Reshaping a nanobody against a DUF6984 protein

The starting design is a nanobody that rests all three of its binding loops (CDRs), and part of its framework, on a DUF6984 family protein from Bacteroidota. The target sequence may be just one domain of that protein.

Target: MEHLMLVEFMERNRRITKDEGRLLEFLIEKSSLEVPENWKDILVVSPMDDGGMGSLSLSLPPYDNENHSFGREVSTCNFLDSDGVLVIASLYLDENDRLFELDMWKVDFQPLLKIPDKFNENEWEKT

Starting nanobody: QVQLQESGGGLVQPGGSLRLSCAASGTIVRILAMGWYRQAPGKERELVASINIDGVTYYAESVEGRFTISRDNVKNTLYLQMNSLKPEDTAMYYCRDSRSSSWGQGTQVTVSS

A model of the two together, with the target as the first chain:
């Protein structure tokens, strides 16, 4: 399909990597969202067209992707990329409170180089 | 796709102030992170400031304390308040959305006596 040519540089409908799983686990735990114990094995992701900053659309079976629309943000974190540039990661749910999107914002908008081992709380989420 | 239009540049004396605006238009579903960049003649484009939908801000060291980034999520407009302007702030200023792959025309800021 020619309409998919621009996104073919990024594998669609794939499993998460270990690094992505570590980040998503941190965000899901902060959100108190209930997910199946095997969510890392069954979660389907597709890289979004954000210039390679690492944003993912999220689909957790058995839920239907066709009716996904943005609902709300449920958790965030930050980290430094391997080039020292700040990245803010945000977990979004759809209008039915199902996993929807991982948004990755590298503040200089350059491609993400590496998801690190540790993540920090964002100041606006502290009480 | 979101289209961004910069405005508010001009000629100002050292120590003066300017307020840049970046109006978003086009097919607007959701605008997440936004930022201001600048490019002086003969130099590479550099990040000046950025802000996300939650209001988290980031500033380049060269402008910290002098520039303030803000956004109006209702109007989908990004602002850069530039105070205590210096000749080294002279540049073409561009705004960018996190999901945009292209740059606009920018708005020229010139600080000279």
């Amino acid at each position: 399909m020619e309409h998919l040519m621009l996104v073919e540089f990024m594998e669609r409908n794939r499993r998460i990597t270990k690094d992505e799983g570590r980040l998503l686990e941190f965000l899901i735990e902060k959100s108190s969202l209930e997910v199946p114990e095997n969510w890392k094995d069954i979660l389907v992701v597709s890289p979004m067209d954000d210039g390679g900053m690492g944003s993912l659309s999220l689909s957790l079976p058995p839920y239907d992707n066709e009716n996904h629309s943005f609902g709300r943000e449920v958790s965030t974190c930050n980290f430094l990329d391997s080039d020292g540039v700040l990245v803010i990661a945000s977990l979004y749910l759809d209008e039915n409170d199902r996993l929807f999107e991982l948004d990755m914002w590298k503040v200089d908008f350059q491609p993400l180089l590496k998801i690190p081992d540790k993540f920090n709380e964002n100041e606006w989420e502290k009480t | 796709q979101v289209q961004l239009q910069e405005s508010g540049g001009g000629l100002v004396q050292p120590g003066g102030s300017l307020r840049l605006s970046c109006a978003a238009s086009g097919t607007i579903v959701r605008i997440l992170a936004m930022g201001w960049y600048r490019q002086a003649p003969g130099k590479e484009r550099e990040l000046v400031a950025s802000i996300n939908i939650d209001g988290v801000t980031y500033y380049a060291e060269s402008v910290e304390g002098r520039f303030t980034i803000s956004r109006d999520n209702v109007k989908n407009t990004l602002y850069l308040q530039m105070n205590s302007l210096k000749p080294e702030d002279t540049a073409m200023y561009y705004c960018r959305d996190s999901r945009s792959s292209s740059w606009g025309q920018g708005t020229q800021v010139t600080v000279s006596s």

Numbering runs sequentially along each chain and follows no antibody scheme. In CDR1, R30 forms a salt bridge with the target's E101, while L32 and A33 lie against its Y92 and W105. CDR2 meets the target's W105, V107 and W124, and the framework's Y37 touches its D108 and F109. From CDR3, R99 reaches an acidic patch. All structures here, and all verdicts on whether binding rises, falls or holds, are computed rather than measured.

Each step applies one or two swaps to the incumbent, the best design so far. What does R99H in CDR3 do to the starting design? Prediction: computed binding goes up, and this variant becomes the incumbent. The arginine lay against the target's M48 and D50 and formed salt bridges with E101 and D103. Histidine gives up those bridges, stays on M48 and D50, and adds D49. Contacts also shift elsewhere, with the binder's V29 gaining a backbone hydrogen bond to the target's F70. A compact polar ring may fit here better than a long charged chain.

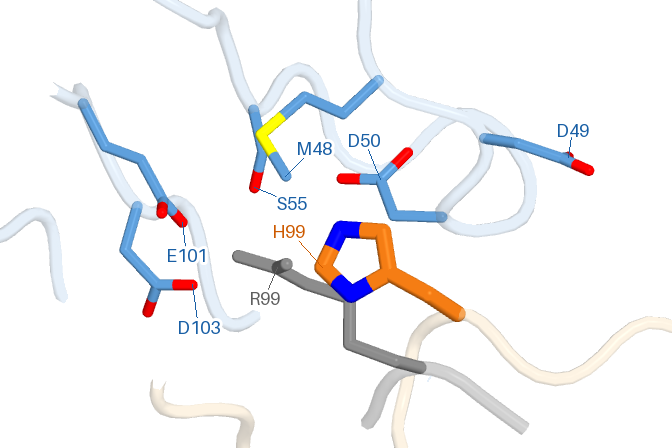
R99H near the target's M48, D49, D50, E101 and D103, with the old side chain gray, the new one orange and target residues blue. Throughout, dashed lines are the polar contacts of just the one model drawn; only those that persist from model to model count as bonds in the text.

How does V56N in CDR2 fare? Prediction: the modelled interface deteriorates sharply. Valine nestles among the target's I88, W105 and W124, and with asparagine no reliable pose emerges. The two are similar in size, so the likely trouble is a polar amide in a greasy spot.

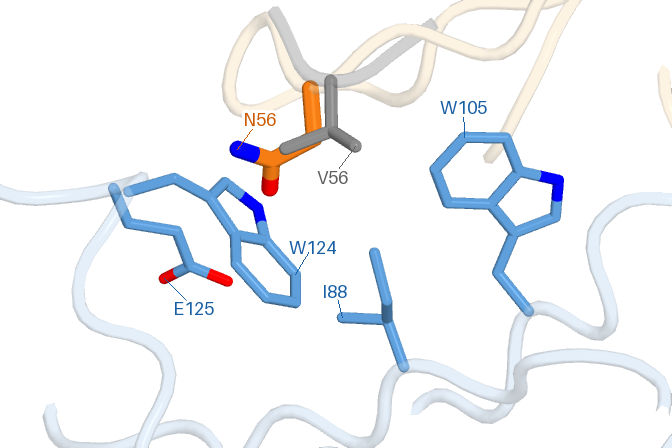
V56N beside the target's I88, W105 and W124.

What about S50H and Y58R together, both in CDR2? Prediction: the pair is expected to make a much weaker binder. Serine donates a hydrogen bond to the backbone of the target's V107 and touches W105 and F109, while tyrosine covers V107 and D108. The variant has no dependable placement. Histidine may crowd the serine's niche, or arginine may be a poor substitute for the ring, but this step cannot separate them.

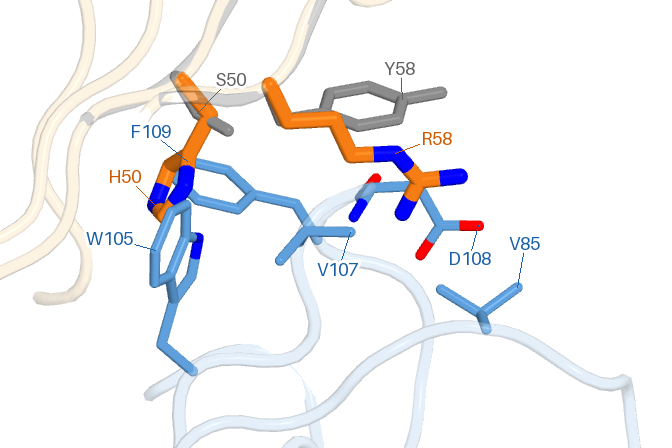
S50H and Y58R laid onto the earlier pose, near the target's W105, V107, D108 and F109.

What happens with V29Y and R30L in CDR1? Prediction: computed binding goes down. V29 touched the target's S69 and bonded to the backbone of F70, and R30 lay on M48 and F100 while pairing with E101. Neither replacement keeps a lasting contact, although the binder's I31 picks up the target's Y92. Losing the salt bridge is a plausible cost, but either swap could be responsible.

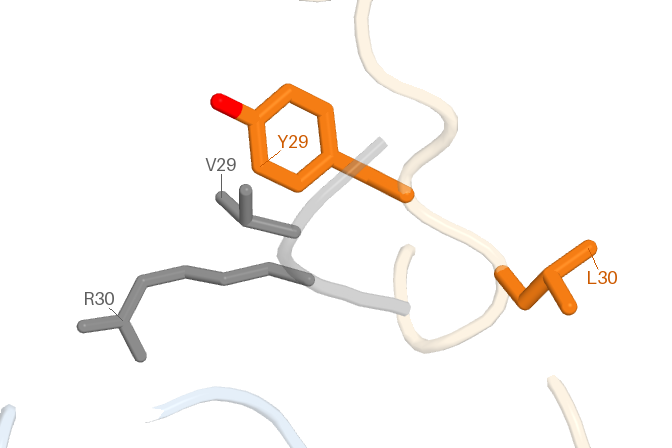
V29Y and R30L, with the old binder laid onto the new pose and no target residue close enough to draw.

What does D54Y do in CDR2? Prediction: the modelled interface improves, and the swap is carried forward. Aspartate touched the target's W124 but held a negative charge close to that of E73. Tyrosine keeps the W124 contact, rests against E73 and hydrogen bonds to it. Trading repulsion for a neutral donor probably outweighs the contacts that the binder's V29 and R30 lose along the way.

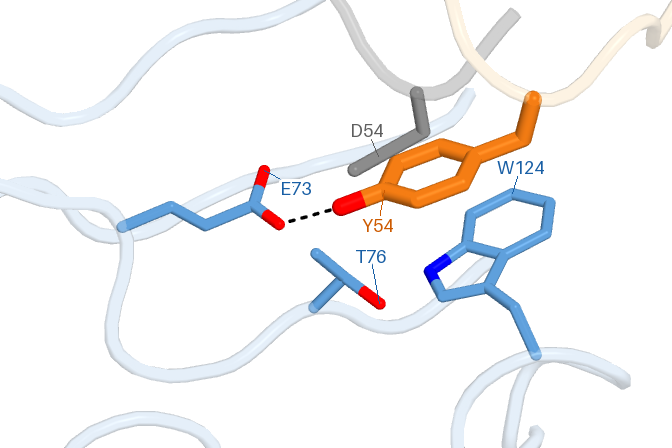
D54Y beside the target's E73, T76 and W124.

And Y54R at the same position? Prediction: this swap is strongly deleterious in the model. Arginine forms a salt bridge with the target's E73, but the tyrosine's contact with W124 disappears, as does the one between the binder's Y58 and the target's D108. Opposite charge alone seems insufficient at a site that also offers an aromatic surface.

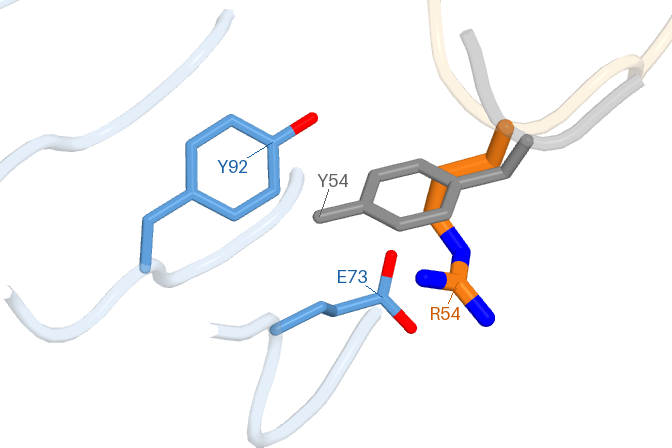
Y54R near the target's E73 and Y92, with the old binder laid onto the new pose.

How does the design take D97Y in CDR3? Prediction: computed binding drops steeply. Both aspartate and tyrosine only graze the target's F109, yet the nanobody adopts a different pose. The contacts do not explain the loss, though the aspartate might help shape its own loop.

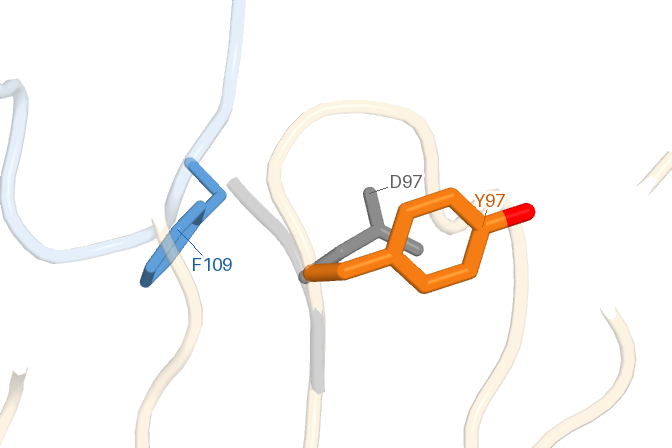
D97Y near the target's F109, with the old binder laid onto the new pose.

What comes of H99D, also in CDR3? Prediction: a far weaker binder is expected. In the incumbent, histidine lies on the target's M48 and D50 and hydrogen bonds to D103. Aspartate holds on to nothing, and the pose changes. The acidic patch probably repels it, which fits with both arginine and histidine being able to sit there.

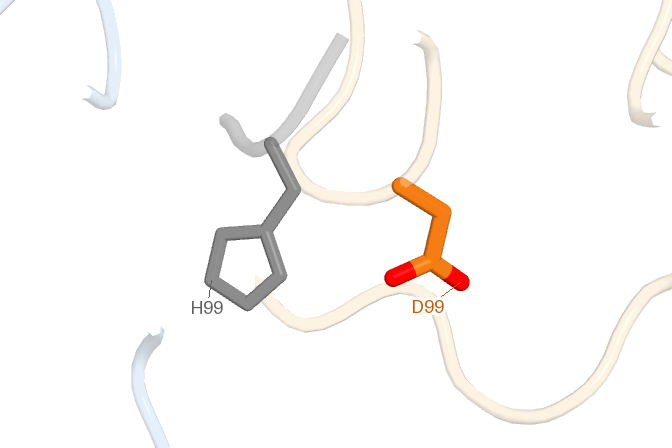
H99D, with the old binder laid onto the new pose and no target residue near enough to show.

What if Y54H and V56K enter CDR2 together? Prediction: the modelled interface deteriorates badly. Lysine leaves the valine's place among the target's I88, W105 and W124 to form a salt bridge with E73. Histidine sits by F70 and Y92 and bonds to E101, away from the tyrosine's partners E73 and W124. As the pose slides, the binder's S50 loses its bond to the target's V107. The vacated hydrophobic site is a suspect, although neither swap is tested alone.

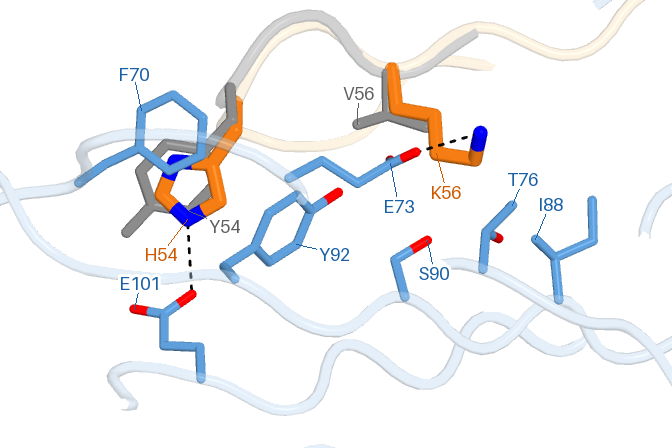
Y54H and V56K near the target's F70, E73, I88, Y92 and E101, with the old binder laid onto the new pose.

What is the effect of I51F in CDR2? Prediction: computed binding falls a long way. Isoleucine only brushes the target's W105, and phenylalanine leaves the complex without a trustworthy pose. So slight a contact explains little. This position usually points into a nanobody's core, where a larger ring could distort the loop.

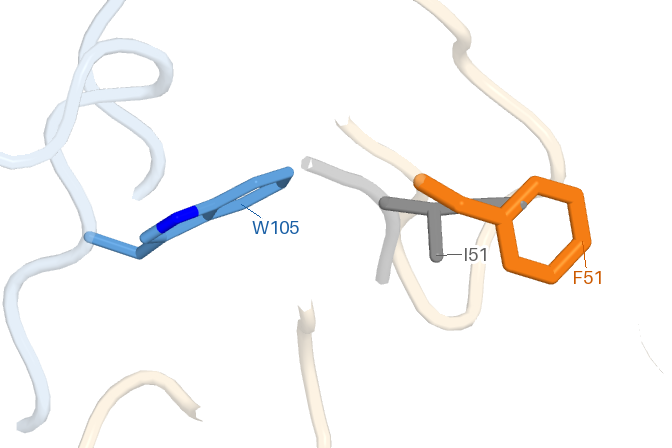
I51F near the target's W105.

How about I28L in CDR1? Prediction: the swap is roughly neutral, and the incumbent stays. Isoleucine leans on the target's F70, whereas leucine has no consistent partner. That contact appears to be dispensable.

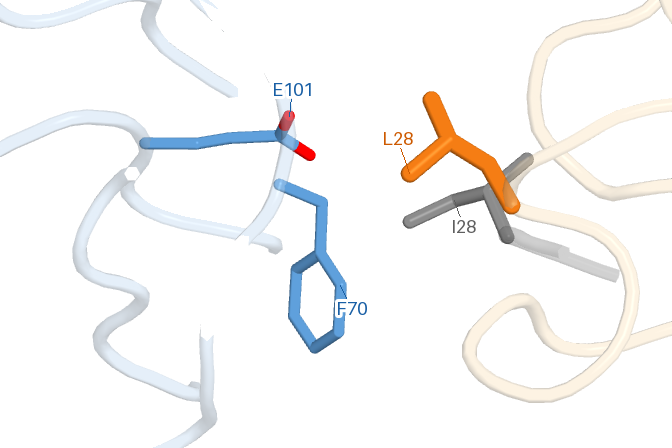
I28L near the target's F70 and E101.

What does V56D do in CDR2? Prediction: this variant is expected to be a much weaker binder. Where valine fitted against the target's I88, W105 and W124, aspartate hardly reaches the tryptophans, and the binder's Y54 stops resting on E73. New hydrogen bonds from CDR3 to the target's E101 and D49 do not compensate. Together with the asparagine and lysine variants, this suggests that position 56 needs a nonpolar side chain.

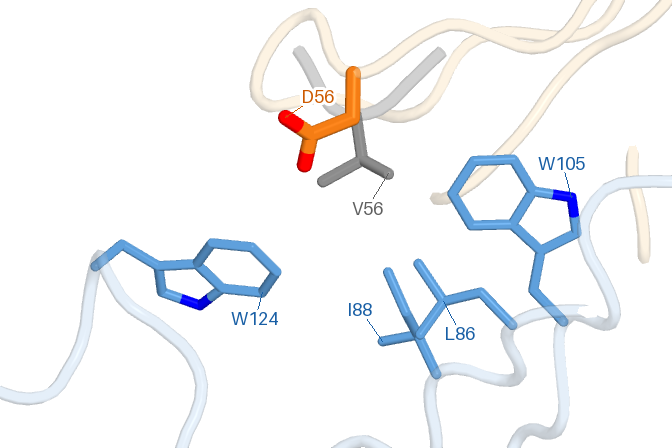
V56D beside the target's L86, I88, W105 and W124.

What follows from G35F at the end of CDR1 with S50T in CDR2? Prediction: the combination is severely deleterious in the model. Glycine sits at the fringe of the target's F109, and serine touches that ring while bonding to the V107 backbone. With both enlarged, no convincing pose is found. Crowding around F109 is a reasonable guess, without singling out either swap.

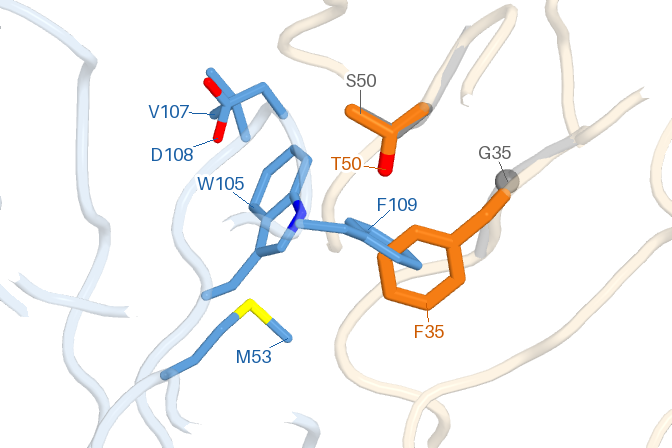
G35F and S50T laid onto the earlier pose, near the target's W105, V107 and F109.

Where does I31F in CDR1 leave things? Prediction: computed binding is about unchanged, so the swap is not kept. Isoleucine touches the target's F70 and Y92, while phenylalanine settles on neither. The interface seems to depend little on this side chain's contacts.

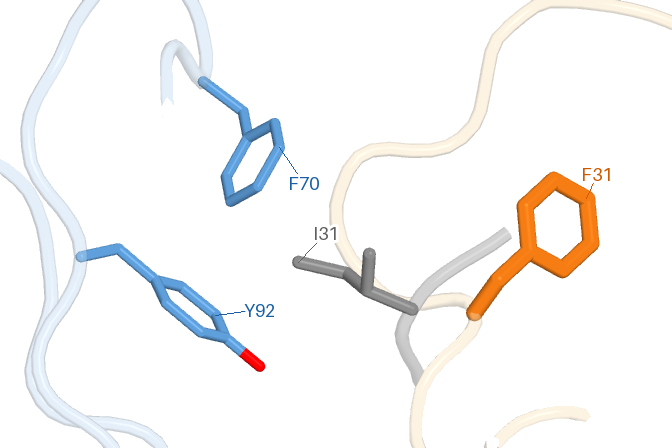
I31F near the target's F70 and Y92.

What about S98K in CDR3? Prediction: the modelled interface is about as good as before, and the incumbent remains. Serine touches the target's F109. Lysine adds salt bridges with D50 and D103, hydrogen bonds to S55 and the M104 backbone, and contact with M53 and W105. Those gains do not account for the flat result. The cost of stripping water from a charged, flexible chain may cancel them.

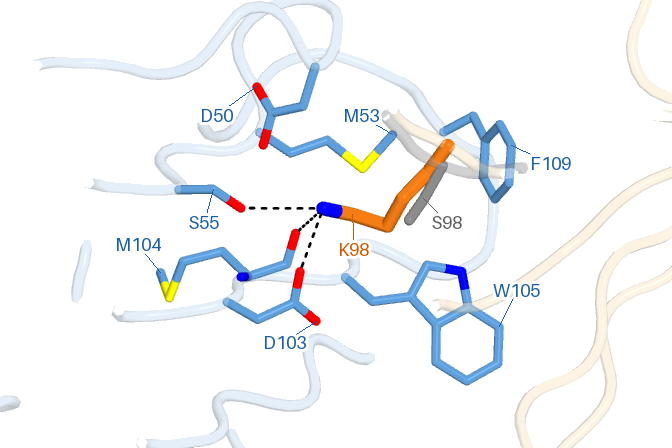
S98K among the target's D50, M53, S55, D103, W105 and F109.

How does R96W fare in CDR3? Prediction: computed binding goes down. Arginine only skims the target's F109, whereas tryptophan lies against it, and the binder's L32 gains contact with the target's Y92. The added packing leaves the decline unexplained. Perhaps the arginine supports the loop or suits the acidic target overall.

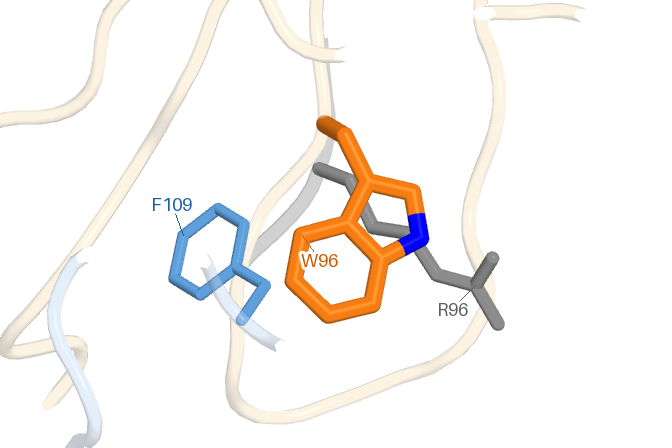
R96W beside the target's F109.

What happens when I31L in CDR1 is paired with Y54H in CDR2? Prediction: a stronger binder is expected, and both swaps are kept. Leucine lets go of the target's F70 and Y92, while the binder's neighboring L32 gains Y92 and D103. Histidine does what tyrosine did, bonding to the target's E73 and resting on E73 and W124. Neither swap can claim the gain alone. Still, histidine is evidently acceptable here, which points toward V56K as the problem in the earlier pairing.

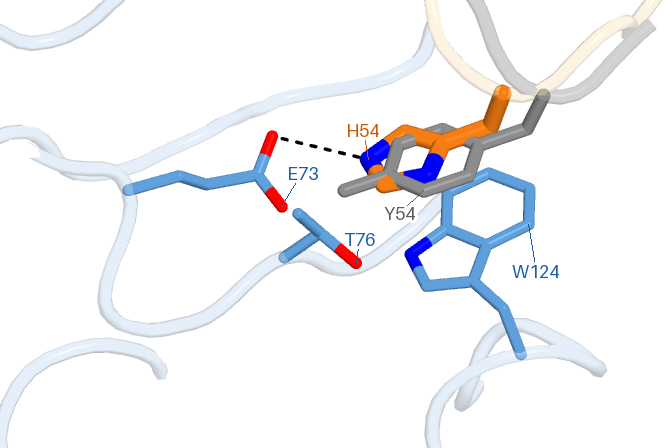
Y54H beside the target's E73, T76 and W124.

This design is the best overall. It differs from the start by I31L, D54H and R99H, has a confidently modelled interface, and is predicted to be a far better binder.

Final nanobody: QVQLQESGGGLVQPGGSLRLSCAASGTIVRLLAMGWYRQAPGKERELVASINIHGVTYYAESVEGRFTISRDNVKNTLYLQMNSLKPEDTAMYYCRDSHSSSWGQGTQVTVSS

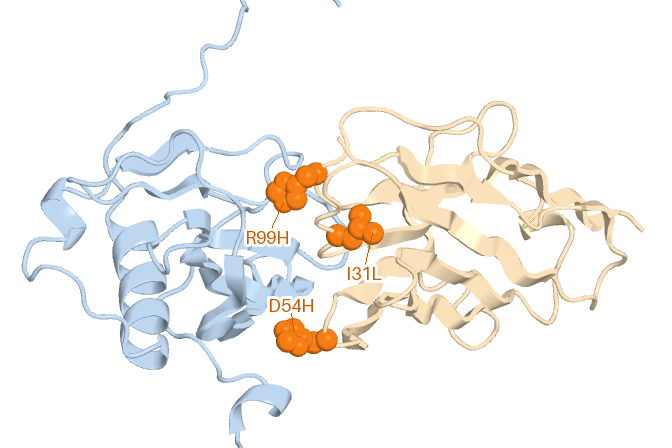
The final complex, with the target pale blue, the binder pale orange and the side chains that differ from the start as orange spheres.

For this target, the predictions favor a binder that covers the hydrophobic surface around W105 and F109 closely. Binder position 56 wants a small nonpolar side chain such as valine against the target's I88, W105 and W124. Position 54 does best with a ring that can hydrogen bond to the target's E73 while touching W124, as histidine and tyrosine do. At 99, histidine is preferred beside the target's M48 and D50. The favored design also keeps its R30 paired with the target's E101, L32 on Y92, A33 on W105, and S50 and Y58 along V107, although these were never changed singly.

The predictions argue against acids at binder positions 54 and 99, arginine at 54, polar or charged groups at 56, and bulky aromatics at 51, 96 and 97. Added bulk at 35 and 50 calls for caution, while 28, 31 and 98 look more forgiving. Although the target is acidic, extra salt bridges do not by themselves improve computed binding.